A lysine on an exposed strand, with an aspartate two positions along, is the landmark of this site on a DUF5666 domain-containing protein from an Acidobacteriota bacterium. The binder is a nanobody, numbered sequentially rather than by an antibody scheme. All structures and binding changes here are computed predictions, not observations.

Target: MLLPAVAAAHGGMREIRGTIQKVDTDSVIVKRVDGNIEAVQLTPSTTYKVGNAAGSRRDLRAGSRVVVHFGRDGKALEIHLPPRK

Starting nanobody: QVQLVESGGGLVQAGGSLRLSCAASGSTSSIYLTGWYRQAPGKERELVAAIDYGDGARYYADSVKGRFTISRDNAKNTVYLQMNSLKPEDTAVYYCAARIRSTSRFYWGQGTQVTVSS

Backbone model:
Amino acid sequence: MLLPAVAAAHGGMREIRGTIQKVDTDSVIVKRVDGNIEAVQLTPSTTYKVGNAAGSRRDLRAGSRVVVHFGRDGKALEIHLPPRK
Amino acid sequence: QVQLVESGGGLVQAGGSLRLSCAASGSTSSIYLTGWYRQAPGKERELVAAIDYGDGARYYADSVKGRFTISRDNAKNTVYLQMNSLKPEDTAVYYCAARIRSTSRFYWGQGTQVTVSS
Repeated sequence: MLLPAVAAAHGGMREIRGTIQKVDTDSVIVKRVDGNIEAVQLTPSTTYKVGNAAGSRRDLRAGSRVVVHFGRDGKALEIHLPPRK
Repeated sequence: QVQLVESGGGLVQAGGSLRLSCAASGSTSSIYLTGWYRQAPGKERELVAAIDYGDGARYYADSVKGRFTISRDNAKNTVYLQMNSLKPEDTAVYYCAARIRSTSRFYWGQGTQVTVSS
């Protein structure tokens, strides 16, 4: 599993960068900047940031830029979103 | 609880077409997303197409958009990948994967080989 961007200080865990295509109950479809798509799995332990502030799953929006940091289980560990509007 | 069986792979000349099938059995009513992945030797597995069961929306990687079509036949519990204008770089093992709502588990099929000769 290779990361398209600089790995976070989480032991070299994978991250992807792209645009949200669809938000489902426990997943999000992301179009990566390289044109590939990912079906990202969300968990109750997934954390969210909106800009520099803490966020939640309710901040996920189709059309938004996103950075997803994956855990070792291949599920979303932390999701970064740009500041709203 | 969900079993997926792919079929329809084979050898085809460049420019040709294939239709892959992903037949689901078991607790299929809980599936909310099915995707087609592919993996060529020496490359990472990539999602090429997905279909959302809620609104029927379909998503494609740029490398296959316009050439591949994902579709679903709910009565047969089957998801298809129609692959047109095939290129040698489409050569890979193709897998279907389904995510179920109750556990958010991702179930995988065993894969079917697609080989596109130039």

That lysine is the target's K22, and at the start it pairs with the binder's D52 and D55. The binder's Y59 lies against target Q21, K22 and I29, its Y32 and S104 hydrogen-bond to target D26, and its R99 reaches target A39 and Q41. Each change below is to the binder.

Y53T, in CDR2, presumably makes the nanobody a weaker binder than the starting design. Y53 has no stable contact with the target, yet with threonine there the model cannot place the binder reliably. The ring may support the loop's shape, but the contacts don't explain the loss.

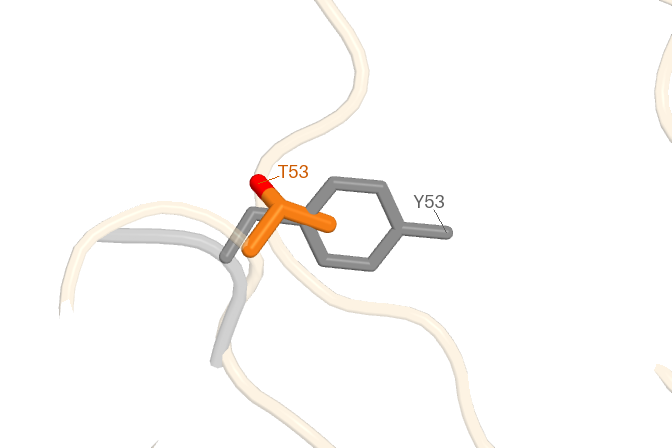
Y53T laid onto the earlier pose, with the old side chain gray and the new one orange; target residues, blue in these close-ups, are too distant to appear. Only one of the repeated predictions is pictured each time, with dashes for its possible hydrogen bonds; some don't hold up in repeat predictions, and the text doesn't count them.

R58A/R105D renders the binder stickier in the prediction, and this mutant becomes the best design so far. Neither arginine holds a lasting contact. A58 in CDR2 makes none either, while D105 in CDR3 just grazes target Q41 and K75. Less positive charge may suit a site with several lysines, though this mutant cannot apportion the credit.

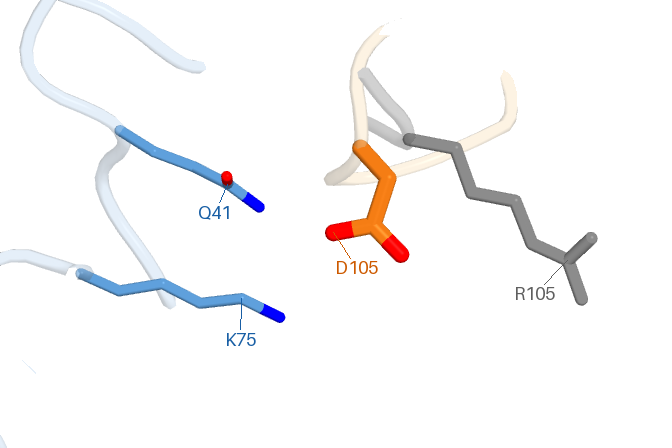
R105D with target Q41 and K75.

Compared with that design, S102G shows a predicted gain in affinity and is carried forward. The CDR3 serine has no steady partner, whereas the glycine's backbone hydrogen-bonds to target D26. Binder Y32 also settles against target D26 and S27, and binder R99 hydrogen-bonds to target Q41, although binder L33 eases away from target I29. Glycine probably lets the loop bend in a way serine resists.

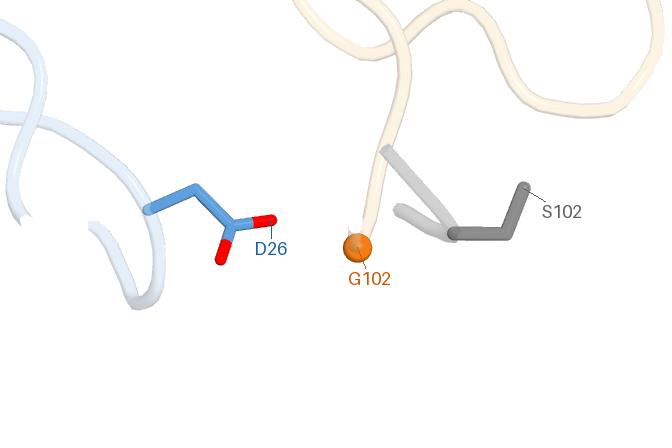
S102G with target D26.

Introduced into the best design so far, Y32F/G102Q produces a large loss in predicted binding. Y32, in CDR1, rests on target D24, D26 and S27, but phenylalanine only brushes D24 and S27. Q102 gives up the backbone bond to D26, and the salt bridges that binder R101 makes to target D24 and D26 disappear too. Either change could be responsible.

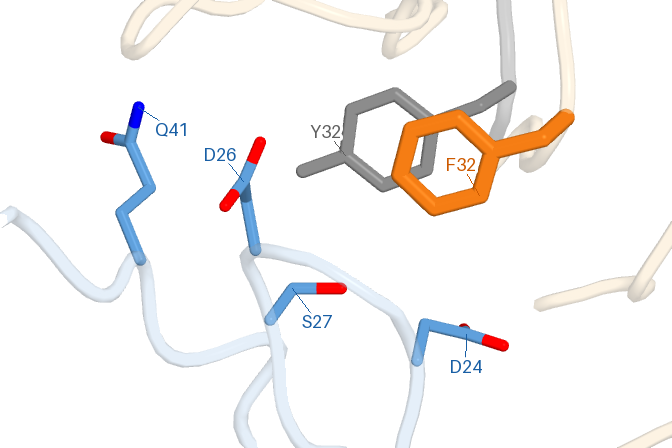
Y32F with target D24, D26, S27 and Q41.

The Y32W mutant is expected to be a much weaker binder. Tryptophan still covers target D24 and S27 but misses D26, which also loses its bonds to binder R101 and G102. The larger ring seems to fit poorly where CDR1 and CDR3 converge on this aspartate.

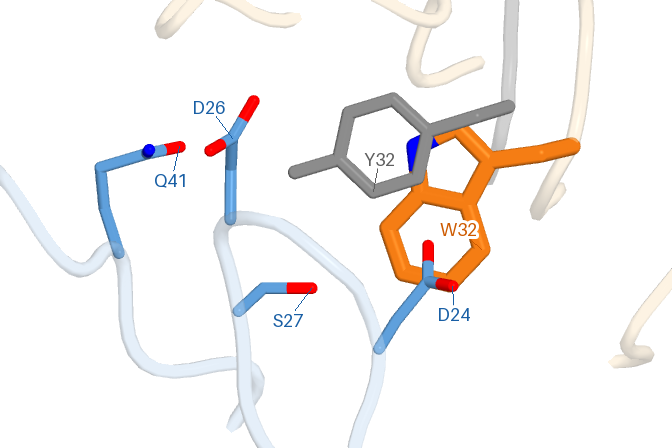
Y32W with target D24, D26, S27 and Q41.

Y32Q presumably leaves the binder far inferior to the best design so far. Glutamine keeps only a glancing contact with target D24, and binder R101 loses its salt bridge to that residue. Binder R99 also slips from its hold on target A39 and Q41. Polarity alone apparently cannot replace the tyrosine's flat surface.

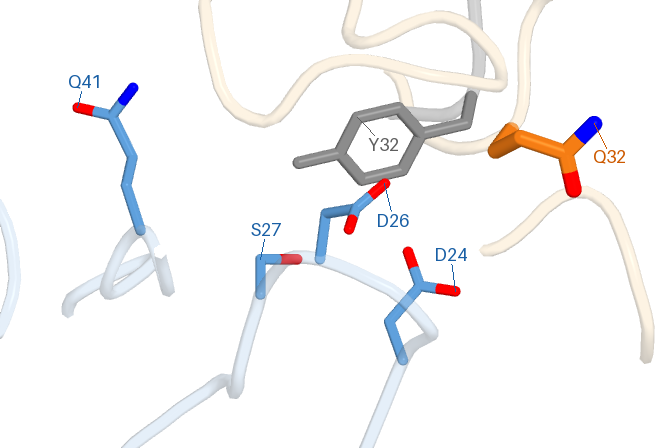
Y32Q with target D24, D26, S27 and Q41.

Y59Q makes the binder much less sticky in the model. The CDR2 tyrosine spans target Q21, K22 and I29, and with glutamine no dependable binding pose emerges. A ring is well suited to covering an isoleucine and the hydrocarbon stems of polar neighbors, which is probably what goes missing.

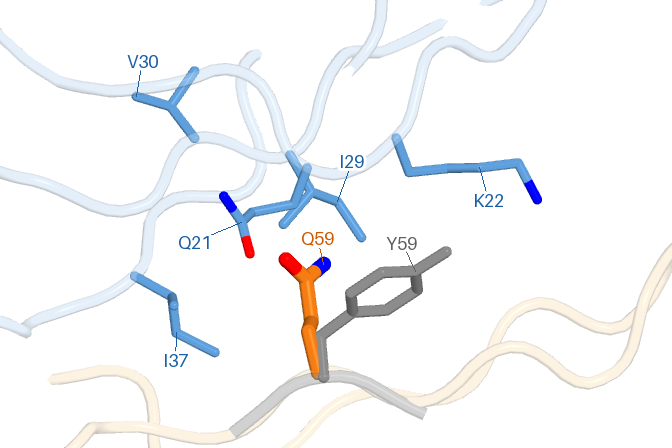
Y59Q laid onto the earlier pose, with target Q21, K22, I29, V30 and I37.

The binder carrying Y32N/R99T shows a loss of predicted affinity. Asparagine merely skims target D24 and T25. In CDR3, R99 lies along target A39 and hydrogen-bonds to its backbone and to Q41, while the short threonine hardly reaches Q41. Binder R101's salt bridges go as well, and the effects of the two changes cannot be separated.

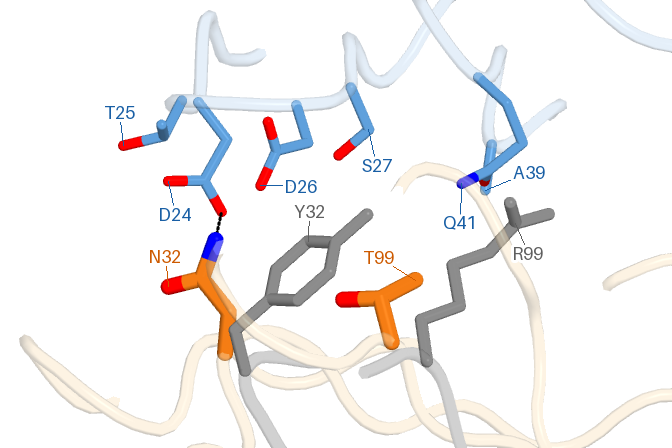
Y32N/R99T with target D24, T25, D26, S27, A39 and Q41.

Y32S produces a drop in computed binding. Serine makes no lasting contact with the target, and binder R99 and R101 lose the same contacts as with glutamine. Every replacement tried here fares worse than tyrosine, suggesting that its size and polar tip together suit this patch. Why serine costs less than glutamine or tryptophan is unclear from the contacts.

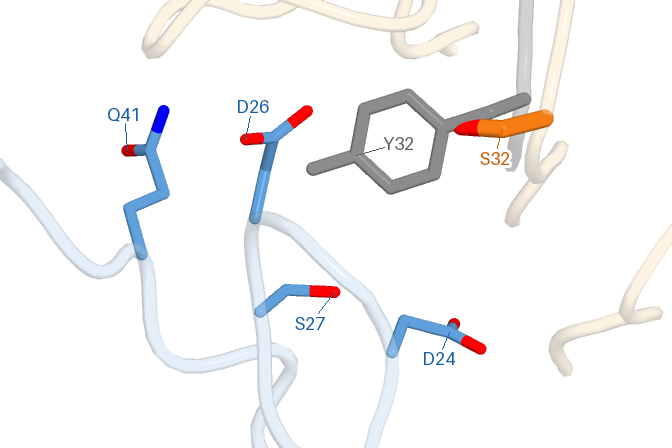
Y32S with target D24, D26, S27 and Q41.

The L33I mutant is predicted to be by far the weaker binder. This CDR1 leucine only lightly touches target I29 and A39, and isoleucine actually sits more firmly on I29. However, binder Y32 comes off target D26 and S27, and binder R99 loses its bond to the target A39 backbone. The closer local fit seems to displace more useful contacts.

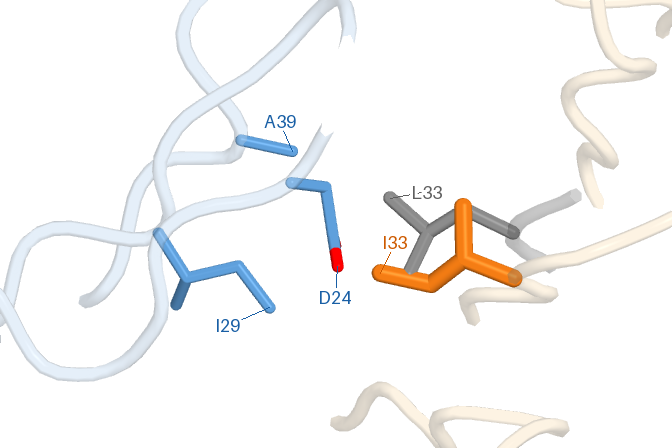
L33I with target D24, I29 and A39.

D52Q/R101L presumably makes for a far inferior binder. D52 in CDR2 pairs with target K22, and R101 in CDR3 with target D24 and D26. Without them the nanobody docks differently, with Q52 on target Q41 and L101 on target D73. These charges may help set its orientation, but neither is tested alone here.

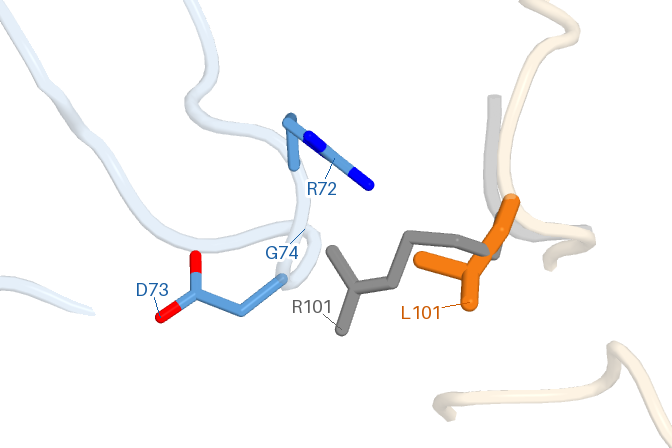
R101L with target R72, D73 and G74, the old binder laid onto the new pose.

L33F/S104A renders the binder much less sticky by prediction. Phenylalanine presses on target I29 and A39, more than leucine does, but binder Y32 and R99 lose the same contacts as with isoleucine. In CDR3, alanine trades serine's hydrogen bond to target K75 for a backbone bond to target Q41. The resemblance to L33I hints at position 33, though S104A may share the blame.

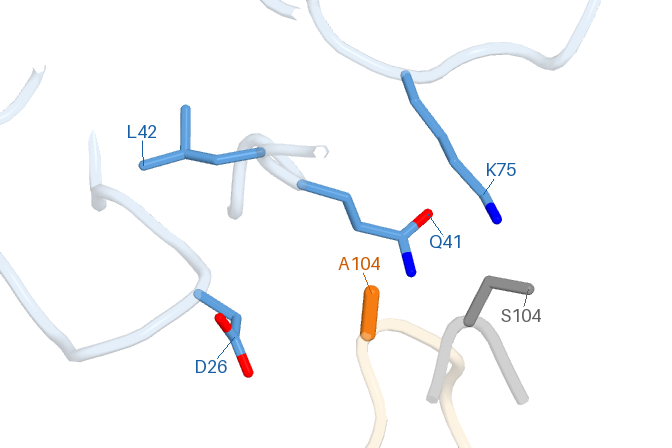
S104A with target D26, Q41, L42 and K75.

Next to the best design so far, D55E shows a steep fall in predicted affinity. The CDR2 aspartate forms a salt bridge with target K22, while glutamate, despite the same charge, finds no stable partner. Binder Y32 and R101 also lose contacts around target D24, D26 and S27. The pairing seems to depend on the shorter side chain.

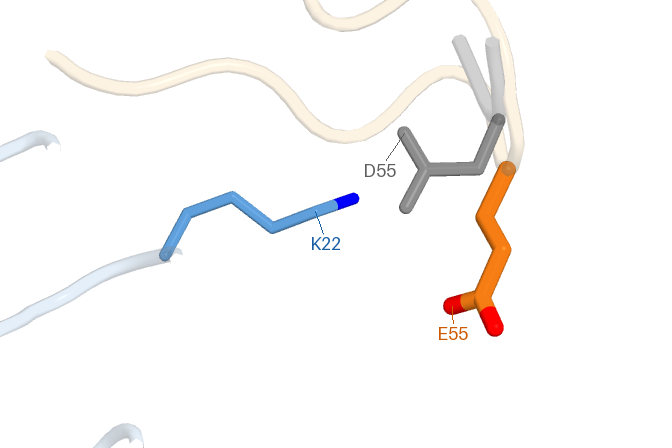
D55E with target K22.

A58R, which restores the original arginine, produces a large loss in modelled binding. Neither residue holds on to the target, yet binder Y32 leaves target D26 and S27, and binder R101 parts from target D24. The effect appears indirect, perhaps through charge or loop shape, and suggests that R58A contributed to the earlier gain.

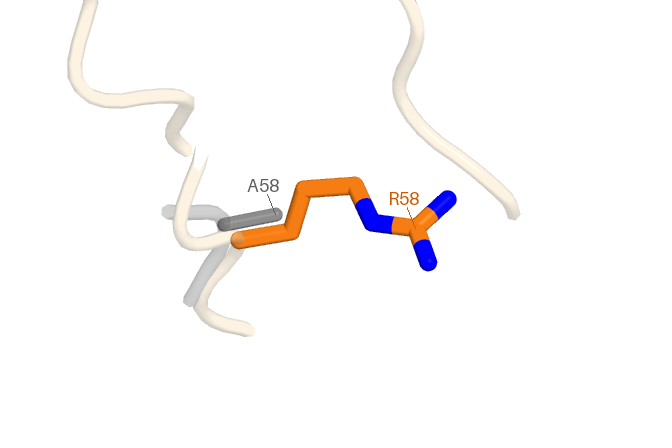
A58R, with no target residue near enough to be drawn.

The D52Y mutant is predicted to be the stronger binder and becomes the best design so far. Aspartate pairs with target K22 but sits close to the like charge of target D24. Tyrosine lies across K22, D24 and I29 and hydrogen-bonds to target S27, while binder F106 gains contact with target Q41. It likely helps by relieving repulsion and covering more surface, with binder D55 still there to pair with the lysine.

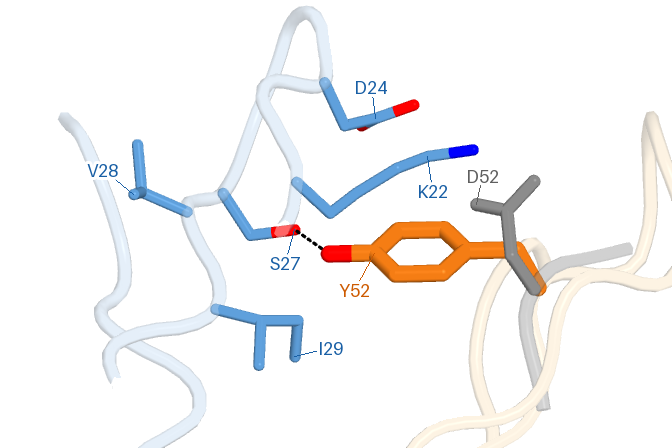
D52Y with target K22, D24, S27, V28 and I29.

F106K presumably leaves binding about on par with that design, and it is not kept. The CDR3 phenylalanine leans on target Q41, lysine makes no steady contact, and binder S104 loses its backbone bond to target K75. These peripheral contacts appear to count for little.

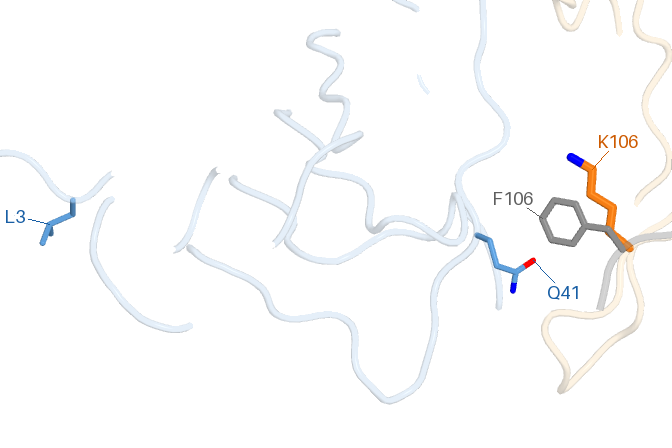
F106K with target L3 and Q41.

The best design overall is D52Y/R58A/S102G/R105D. It is predicted to bind far better than the start, with a confidently modelled interface.

Final nanobody: QVQLVESGGGLVQAGGSLRLSCAASGSTSSIYLTGWYRQAPGKERELVAAIYYGDGAAYYADSVKGRFTISRDNAKNTVYLQMNSLKPEDTAVYYCAARIRGTSDFYWGQGTQVTVSS

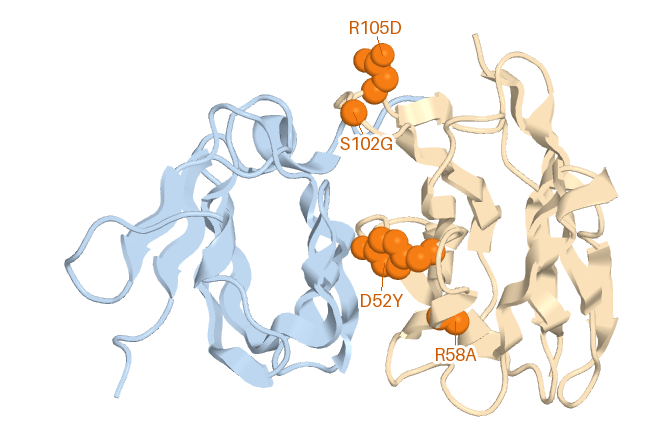
The final complex, with the target pale blue, the binder pale orange and the side chains that differ from the start as orange spheres.

For this target, the predictions favor tyrosines at binder positions 32, 52 and 59, covering the surface from target Q21 and K22 across D24, D26, S27 and I29. Around them, the binder wants a short acid at 55 for target K22 and a flexible glycine at 102 whose backbone can reach target D26. The favored design also keeps R101 against target D24 and D26, and R99 along target A39 and Q41. Its framework adds L47 on target I37, E38 and A39, and D62 on target K31 and G35, though neither is varied here.

The predictions also favor keeping binder L33, Y53 and A58, despite their little or no direct contact, while position 106 tolerates lysine. They argue against arginine at 58, a longer acid at 55, and tighter packing at 33 that comes at the expense of Y32 and R99.